User: The target is a CheY-like receiver, AAA-type ATPase, and DNA-binding domain containing response regulator from Thermodesulfobacteriota, possibly just one domain of it.

Target sequence: MSARTILIIEDEMHMRRFLGTLFEMAGFEPLLARNGEEGIKAARTRKPGIILLDMMMPRQGGLVTYRQLKTEPDLAAIPVVVLSGVPRDTALHALPMLSAIHGFPLSEPEAYLEKPPKPDELVPLIERIMLERDAARAGNNTLPAP

Starting antibody Fv, numbered sequentially along the heavy (H:) and light (L:) chains: VH: DVQLQESGPSLVKPSQTLSLTCSVTGDSVTRHFWSWIRKFPGNRLEYMGYVSSSGSIYYNPSLKSRISITRDTSKNQYYLDLNSVTTEDTATYYCANSTGGYWGQGTLVTVSA VL: DIVLTQSPATLSVTPGNSVSLSCRASQSVSDNLHWYQQKSHESPRLLIKFASLRESGIPSRFSGSGSGTDFTLSINSVETEDFGMYFCQQKISDPTTFGGGTKLEIK

Predicted structure:
């Protein structure tokens, strides 16, 4: 999966379209989804190289969407970066608890960033994650660890 | 400024291969997704496929057995080959970046005996 | 494939009046709907990306709205240079598809 396609799952219109423009300018093909249902459907059809997920989505829940992305066999290998308005420690505690309560083992996201994201930190992070994934799939471990 | 320019023959015989070149100036062919799109008589647009910034390829399933898209990063060009053409492949062919902000001028290719 | 249905097929307008062009998708495309203008003998020109974001250099009389399945391109106070074809495009599902177009012509 070396294509530079990024799926952005974000319910707030201005942030969603801002992120779309940001990654378009960075040479990605952005795909925008307003909620988890649209996001899952887009992931199934387009198999993006990476997913940027807003954990603060009401009703559909970022955690519910994350669980679905990681439990569906054809989607589980797609790296997920989480954006959230809650502190990192709070969000990361919720994932293990949700896994234990529902009996579903969930891996941690590739990265977690607080909103509002800084563009000069977000884009390089996304590029690094994709580069490391491509190196791991090729069996090449020469890329430096963060 | 980014500019795209299609080049290739304007007339191709049925059963032959249609071959077009897109020359890109003002940006690198490795920075974006680059597409081929064609417009049939009657104003119908068809997306043919792309080469990604990383070199990955996508083809429209309707063309998959006949289409090839390649690129040459040293010449900053990418290419379209469409095999086994028929008169139904008569169209104006455009190269474009996949965001749609930059298009070539288009080249009319007529398939006729 | 996602089908984009544009209406009307032809729209006749006197310069100075405002118009709205419709694009309906056969299933949700979220915000991944883009609008193009194509004048005779020219290449398509991107007007609106992601349903509502005007491309750089596009006059403010052009605006887009909608999300999901129903989208509108509005042209406030049409000018003579606005006549031509208008196409919508979805980019959420492969293959990406275009609508059949709306011809905007002088009344």
């Amino acid at each position: 999966m070396s294509a530079r396609t990024i799926l952005i799952i974000e319910d707030e219109m201005h942030m969603r379209r801002f992120l779309g423009t940001l990654f378009e300018m960075a040479g990605f093909e952005p795909l925008l989804a307003r909620n988890g249902e649209e996001g899952i459907k887009a992931a199934r059809t387009r198999k993006p190289g990476i997913i940027l997920l807003d954990m603060m989505m009401p009703r559909q829940g970022g955690l519910v969407t994350y669980r679905q992305l990681k439990t569906e066999p054809d989607l589980a290998a797609i790296p997920v970066v989480v954006l959230s308005g809650v502190p990192r420690d709070t969000a990361l505690h919720a994932l293990p608890m949700l896994s234990a309560i529902h009996g579903f083992p969930l891996s941690e996201p590739e990265a977690y960033l607080e909103k509002p994201p800084k563009p000069d930190e977000l884009v390089p992070l996304i590029e690094r994650i994709m580069l490391e994934r491509d190196a791991a799939r090729a069996g090449n471990n020469t890329l430096p660890a963060p | 400024d980014v500019q795209l320019q299609e080049s290739g023959p304007s007339l191709v015989k049925p059963s032959q291969t249609l071959s077009l070149t897109c020359s890109v100036t003002g940006d690198s062919v490795t920075r974006h997704f680059w597409s081929w799109i064609r417009k049939f008589p009657g104003n119908r647009l068809e997306y043919m496929g792309y080469v990604s910034s990383s070199g990955s390829i996508y083809y429209n399933p309707s063309l998959k057995s006949r289409i090839s898209i390649t690129r040459d990063t040293s010449k900053n060009q990418y290419y379209l080959d469409l095999n086994s053409v028929t008169t139904e492949d008569t169209a104006t062919y455009y190269c474009a970046n996949s965001t749609g902000g930059y298009w070539g001028q288009g080249t009319l290719v007529t398939v006729s005996a | 494939d996602i089908v984009l249905t544009q209406s009307p097929a032809t729209l006749s307008v006197t310069p100075g009046n405002s118009v709205s062009l419709s694009c309906r998708a056969s299933q949700s495309v979220s915000d991944n709907l883009h609008w193009y203008q194509q004048k005779s003998h020219e290449s398509p020109r991107l007007l609106i990306k992601f349903a509502s974001l005007r491309e750089s250099g596009i006059p403010s009389r052009f605006s887009g709205s909608g999300s999901g399945t129903d989208f509108t391109l509005s042209i406030n106070s049409v000018e003579t240079e606005d006549f031509g074809m208008y196409f919508c495009q979805q980019k959420i599902s492969d293959p990406t598809t275009f609508g059949g177009g709306t011809k905007l012509e002088i009344k």

Advisor: Every structure and effect here is predicted, and none comes from measurement.

User: Describe the change in predicted affinity resulting from L:Ser30Met/L:Asp31Gly/L:Leu53Ile/L:Lys91Gln.

Advisor: Predicted affinity falls sharply, so the starting design remains the parent. In it, L:Ser30 hydrogen-bonds to the target's Glu38 and Leu32 backbone, and L:Asp31 forms salt bridges with target Arg16 and Arg17. L:Leu53 rests against Arg17, and the L:Lys91 backbone bonds to target Arg46. The mutant cannot be placed reliably. Lost polar contacts are a plausible cause, but no single substitution can be blamed.

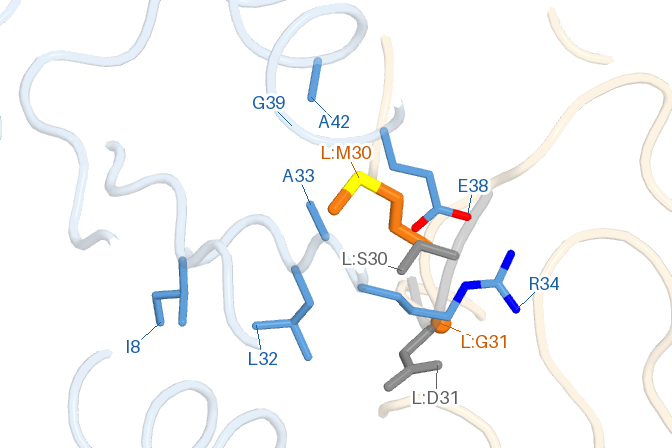
L:Ser30Met/L:Asp31Gly is overlaid on the parent's pose, with old side chains gray, new ones orange and target residues, including Leu32, Arg34 and Glu38, blue. Dashes in these pictures mark polar contacts in a single prediction; some don't hold up in repeat predictions, and the text doesn't count them.

User: Any binding benefit from L:Asp94Tyr?

Advisor: None, it is a large predicted liability. In CDR-L3, L:Asp94 lies against target Arg46 and forms a salt bridge with it. Tyrosine removes the charge and adds bulk, either of which may explain why no dependable binding mode emerges.

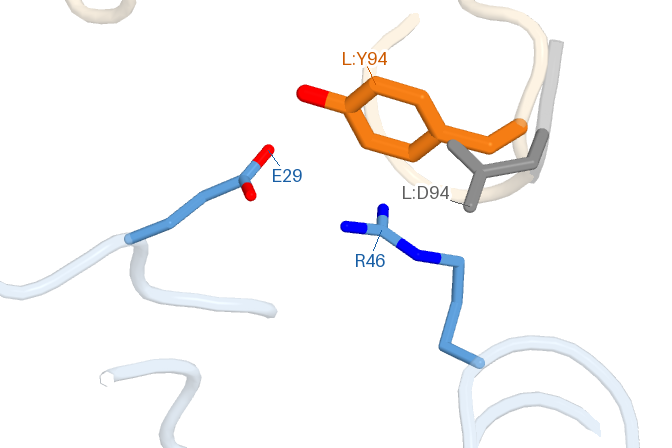
L:Asp94Tyr is superimposed on the parent's pose beside target Glu29 and Arg46.

User: True or false: H:Thr99Gly/L:Ser30Met/L:Asp31Arg/L:Ile92Leu would outperform the parent in binding the target.

Advisor: False, it is predicted to underperform badly, and its position on the target is uncertain. The parent's H:Thr99 contacts target Glu24, and L:Ile92 contacts target Leu31 and Ala42. In CDR-L1, the mutant loses the serine hydroxyl and puts a positive charge where aspartate pairs with target Arg16 and Arg17. Repulsion seems likely, though its share cannot be separated out.

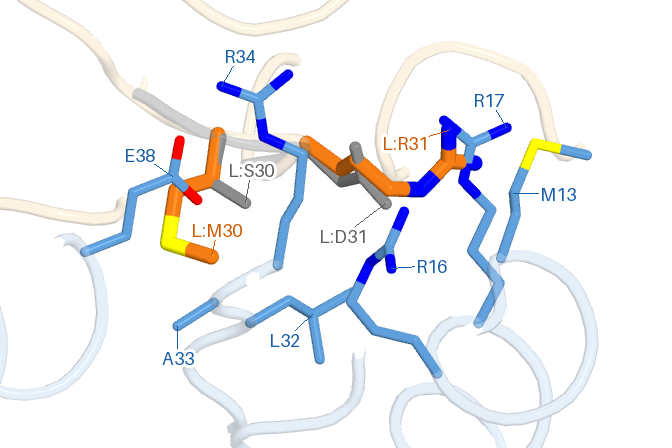
L:Ser30Met/L:Asp31Arg is laid over the parent's pose near target Arg16, Arg17, Leu32 and Glu38.

User: How does predicted affinity change with H:Ser56Ala/H:Ser98Gly/L:Ala51Val/L:Ser93Glu?

Advisor: Predicted affinity rises, and this mutant becomes the parent. In CDR-L2, L:Val51 packs against target Arg17, which alanine only grazes. L:Glu93 brushes target Lys41 and Thr45 as well as Arg46, which serine already skims. H:Ala56 gives up faint contact with target Ser2 and Ala3, and neither H:Ser98 nor H:Gly98 engages the target steadily. Elsewhere, H:His32 gains contact with target Gly27. Fuller packing and an acid near basic residues may help, but the credit belongs to the group.

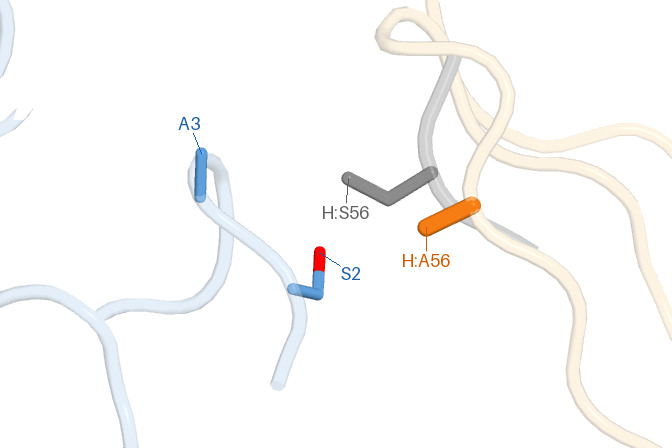
H:Ser56Ala is shown with target Ser2 and Ala3.

User: Is there a binding benefit from L:Ser30Glu?

Advisor: No, it is a predicted liability. The parent's L:Ser30 hydrogen-bonds to target Glu38 and the backbone of Leu32 and Arg34. The mutant docks differently, with L:Glu30 packing and hydrogen-bonding against target His14 and forming a salt bridge with Arg17. A longer, negative side chain probably fits poorly beside Glu38.

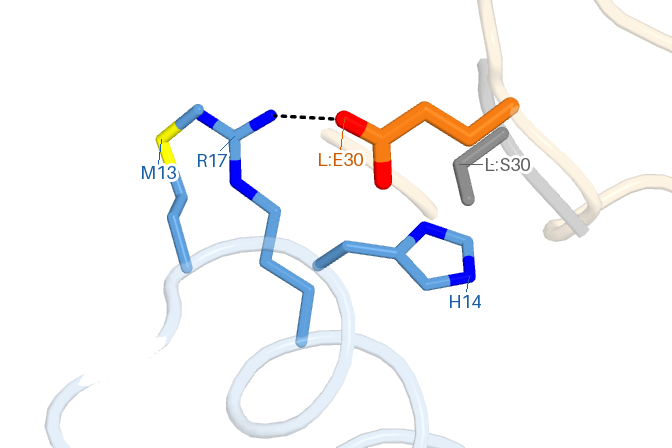
L:Ser30Glu appears near target Met13, His14 and Arg17, with the parent laid onto the new pose.

User: True or false: the H:Trp34Tyr mutant would bind better than the parent.

Advisor: True, it is predicted to bind better, and it is carried forward. Neither ring at this CDR-H1 position makes lasting contact with the target, although H:Ser54 regains a hydrogen bond to the target's Ser2 backbone, also seen in the starting design. The effect may be indirect, through how the heavy-chain loops sit.

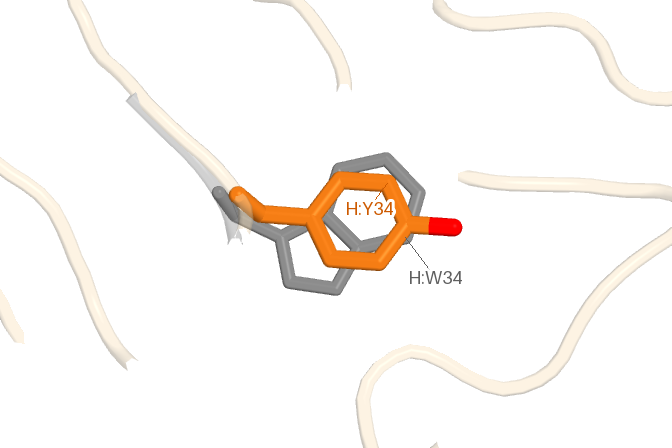
H:Trp34Tyr is shown with no target residue close enough to draw.

User: Describe what L:Leu53Phe does to predicted affinity.

Advisor: Predicted affinity falls. Leucine in CDR-L2 lies against target Arg17, whereas phenylalanine lies against Thr21. The L:Gly66 backbone gains a hydrogen bond to Arg17, but H:Ser54 loses its bond to target Ser2. The larger ring may nudge the interface out of its better fit.

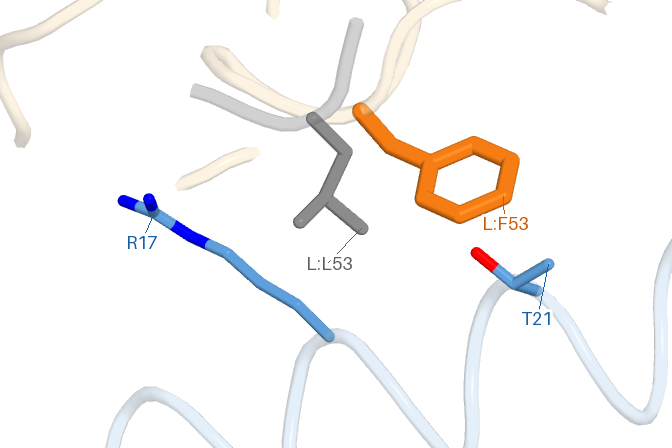
L:Leu53Phe is shown beside target Arg17 and Thr21.

User: Any binding benefit from L:Thr96Lys?

Advisor: Yes, a predicted benefit, making this the new parent. Threonine at this CDR-L3 position has no stable target contact, while the longer lysine forms a salt bridge with target Glu29. It also approaches the positive charge of target Arg46, but the new pairing apparently outweighs that repulsion.

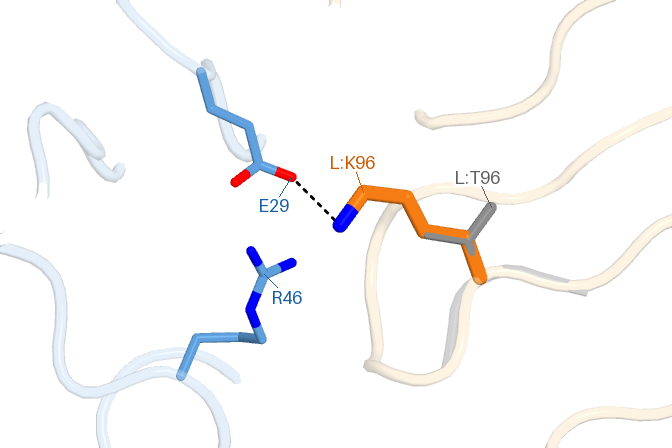
L:Thr96Lys is shown with target Glu29 and Arg46.

User: True or false: H:Phe33Tyr/H:Thr99Val/L:Ser30Met/L:Asp31Gly would outperform the parent.

Advisor: False, its predicted binding is far weaker, with no trustworthy docking arrangement. In the parent, H:Phe33 contacts target Ala3, Arg4 and Glu29, and H:Thr99 contacts target Glu24. The light-chain substitutions again remove the hydroxyl facing target Glu38 and the charge facing Arg16 and Arg17. That recurrence casts suspicion on the CDR-L1 pair without isolating it.

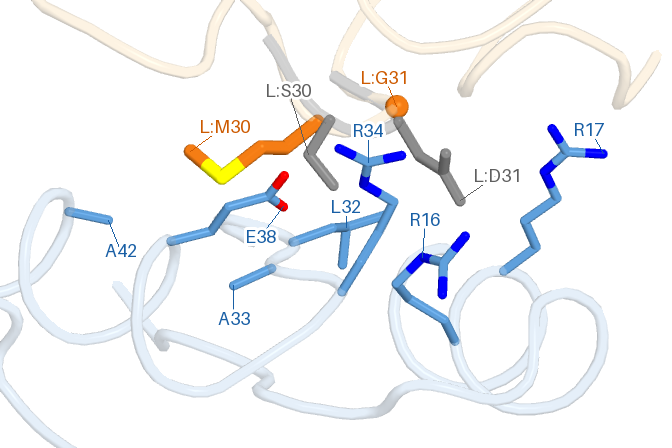
L:Ser30Met/L:Asp31Gly is shown with target residues including Arg16, Arg17, Leu32 and Glu38.

User: What change in predicted affinity follows from L:Ile92Asp?

Advisor: Predicted affinity drops. This CDR-L3 position keeps its backbone hydrogen bond to target Arg46 but loses its packing against target Leu31, and H:Phe33 loses contact with target Ala3. A small, charged side chain is probably a poor replacement beside a hydrophobic leucine.

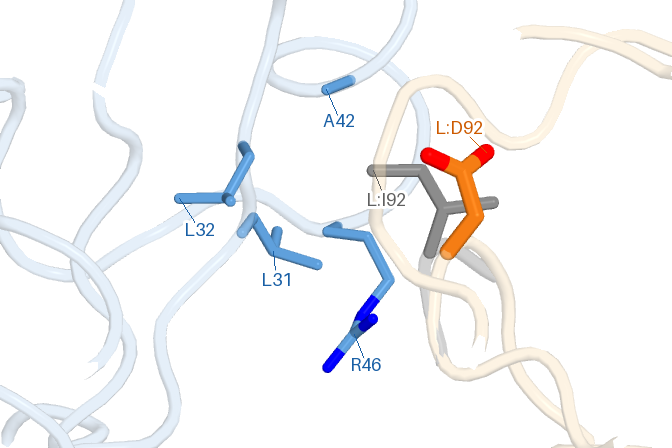
L:Ile92Asp is shown among target Leu31, Leu32, Ala42 and Arg46.

User: Does L:Asp94Pro bring any binding benefit?

Advisor: None, it is modelled as a liability. Proline touches target Arg46 but cannot reproduce aspartate's salt bridge. H:Phe33 also loses target Ala3 and Arg4, and relief of the charge conflict between L:Lys96 and Arg46 does not compensate. Together with the tyrosine mutant, this suggests that the negative charge matters here.

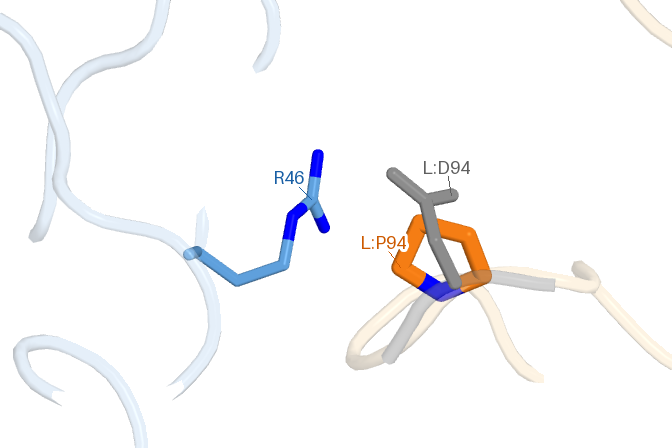
L:Asp94Pro is shown next to target Arg46.

User: True or false: H:Phe33Tyr alone would outperform the parent.

Advisor: False, the two roughly tie in predicted binding, so the parent stays. Tyrosine in CDR-H1 keeps the contact with target Glu29 but not those with Ala3 and Arg4, and H:Ser54 loses its bond to target Ser2. These contacts near the start of the target chain seem to contribute little.

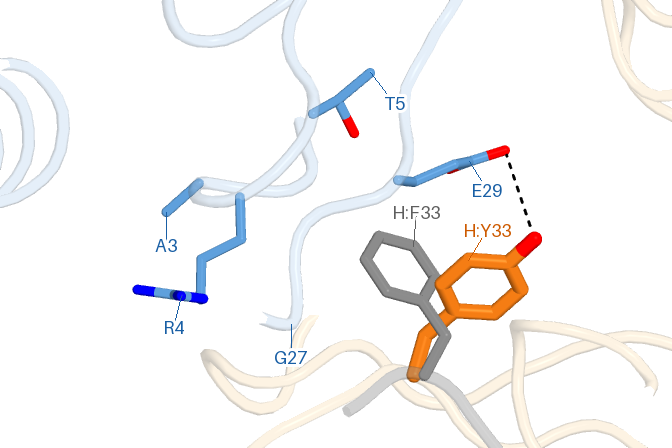
H:Phe33Tyr is shown with target Ala3, Arg4, Thr5, Gly27 and Glu29.

User: Describe the change in predicted affinity with H:Phe33Leu.

Advisor: Predicted affinity holds about steady, and phenylalanine is retained. Leucine loses target Ala3 and Arg4 and only skims Glu29, so an aromatic ring appears dispensable here.

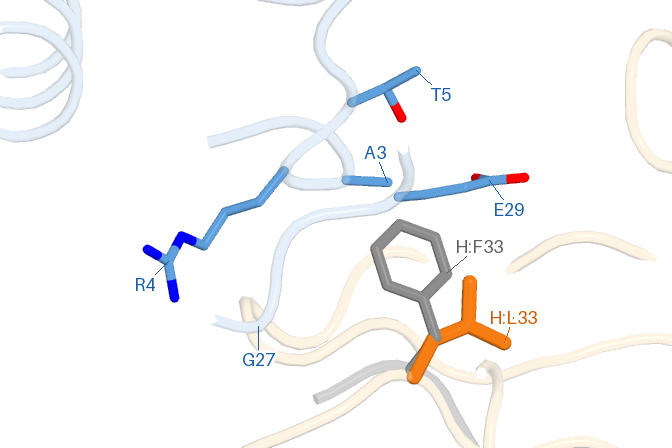
H:Phe33Leu is shown near target residues including Ala3, Arg4 and Glu29.

User: Any binding benefit from L:Asn32Leu/L:Val51Leu/L:Ser52Tyr/L:Ile92Val?

Advisor: None, it is a severe predicted liability, and no convincing complex emerges. In the parent, L:Asn32 hydrogen-bonds to the target's Leu32 backbone, L:Val51 packs against target Arg17, L:Ser52 hydrogen-bonds to that arginine, and L:Ile92 contacts target Leu31. Lost hydrogen bonding or crowding around Arg17 could be responsible, but the individual effects are unresolved.

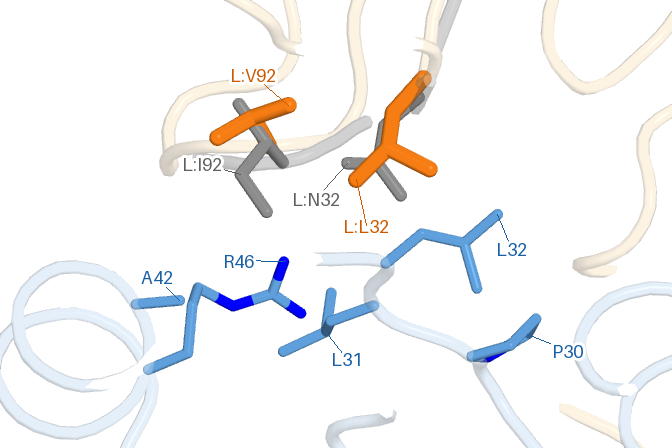
L:Asn32Leu/L:Ile92Val is overlaid on the parent's pose near target Pro30, Leu31, Leu32, Ala42 and Arg46.

User: True or false: H:Arg31Val would bind the target better than the parent does.

Advisor: False, they are expected to bind about equally, and the substitution is not kept. Arginine in CDR-H1 just brushes target Gly27, while valine lightly touches Gly27 and Arg4. H:Phe33 loses target Ala3 at no evident cost. The position looks peripheral.

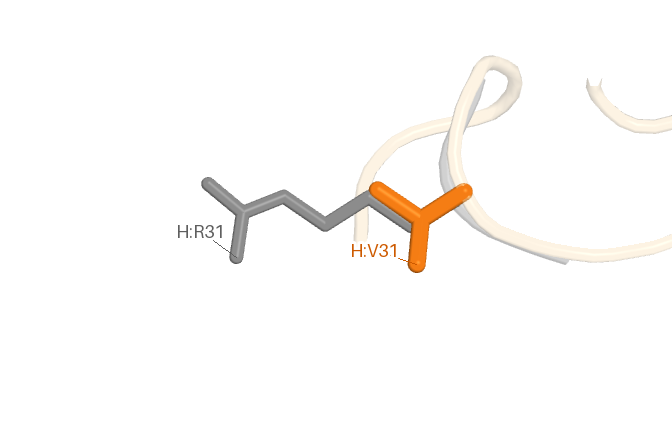
H:Arg31Val is shown without any target residue in drawing range.

User: Which design ranks best overall?

Advisor: The one carrying H:Trp34Tyr/H:Ser56Ala/H:Ser98Gly/L:Ala51Val/L:Ser93Glu/L:Thr96Lys. Its predicted binding is far better than the starting design's, and its interface is modelled with confidence.

Its sequence is: VH: DVQLQESGPSLVKPSQTLSLTCSVTGDSVTRHFYSWIRKFPGNRLEYMGYVSSSGAIYYNPSLKSRISITRDTSKNQYYLDLNSVTTEDTATYYCANGTGGYWGQGTLVTVSA VL: DIVLTQSPATLSVTPGNSVSLSCRASQSVSDNLHWYQQKSHESPRLLIKFVSLRESGIPSRFSGSGSGTDFTLSINSVETEDFGMYFCQQKIEDPKTFGGGTKLEIK

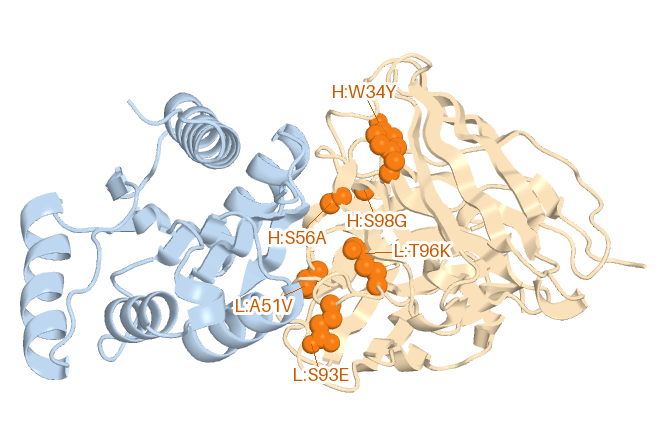
The whole complex shows the target in pale blue and the binder in pale orange, with side chains that differ from the start as orange spheres.

User: What does this target want from a binder?

Advisor: The predictions favor an interface carried mainly by the light chain, with complementary charges. Acidic L:Asp31 meets target Arg16 and Arg17, and L:Asp94 meets target Arg46. Basic L:Lys49 and L:Lys91 meet target Glu24, and L:Lys96 meets target Glu29. Single substitutions support L:Asp94 and L:Lys96 most directly.

They also favor small polar side chains at L:Ser30 and L:Asn32, along the target's Leu32 backbone, and aliphatic ones at L:Ile92, against target Leu31, and L:Leu53, against target Arg17. L:Val51 adds packing on that arginine, and L:Phe50 spans the neighboring helix and strand, though neither is tested alone, nor is L:Asn32. In the heavy chain, H:Tyr34 is preferred to tryptophan, while H:Arg31 and H:Phe33 tolerate the single substitutions tried.

The predictions argue against an acid at L:Ser30 or L:Ile92, phenylalanine at L:Leu53, removing the charge of L:Asp94, and combined substitutions that strip CDR-L1 of its polar contacts.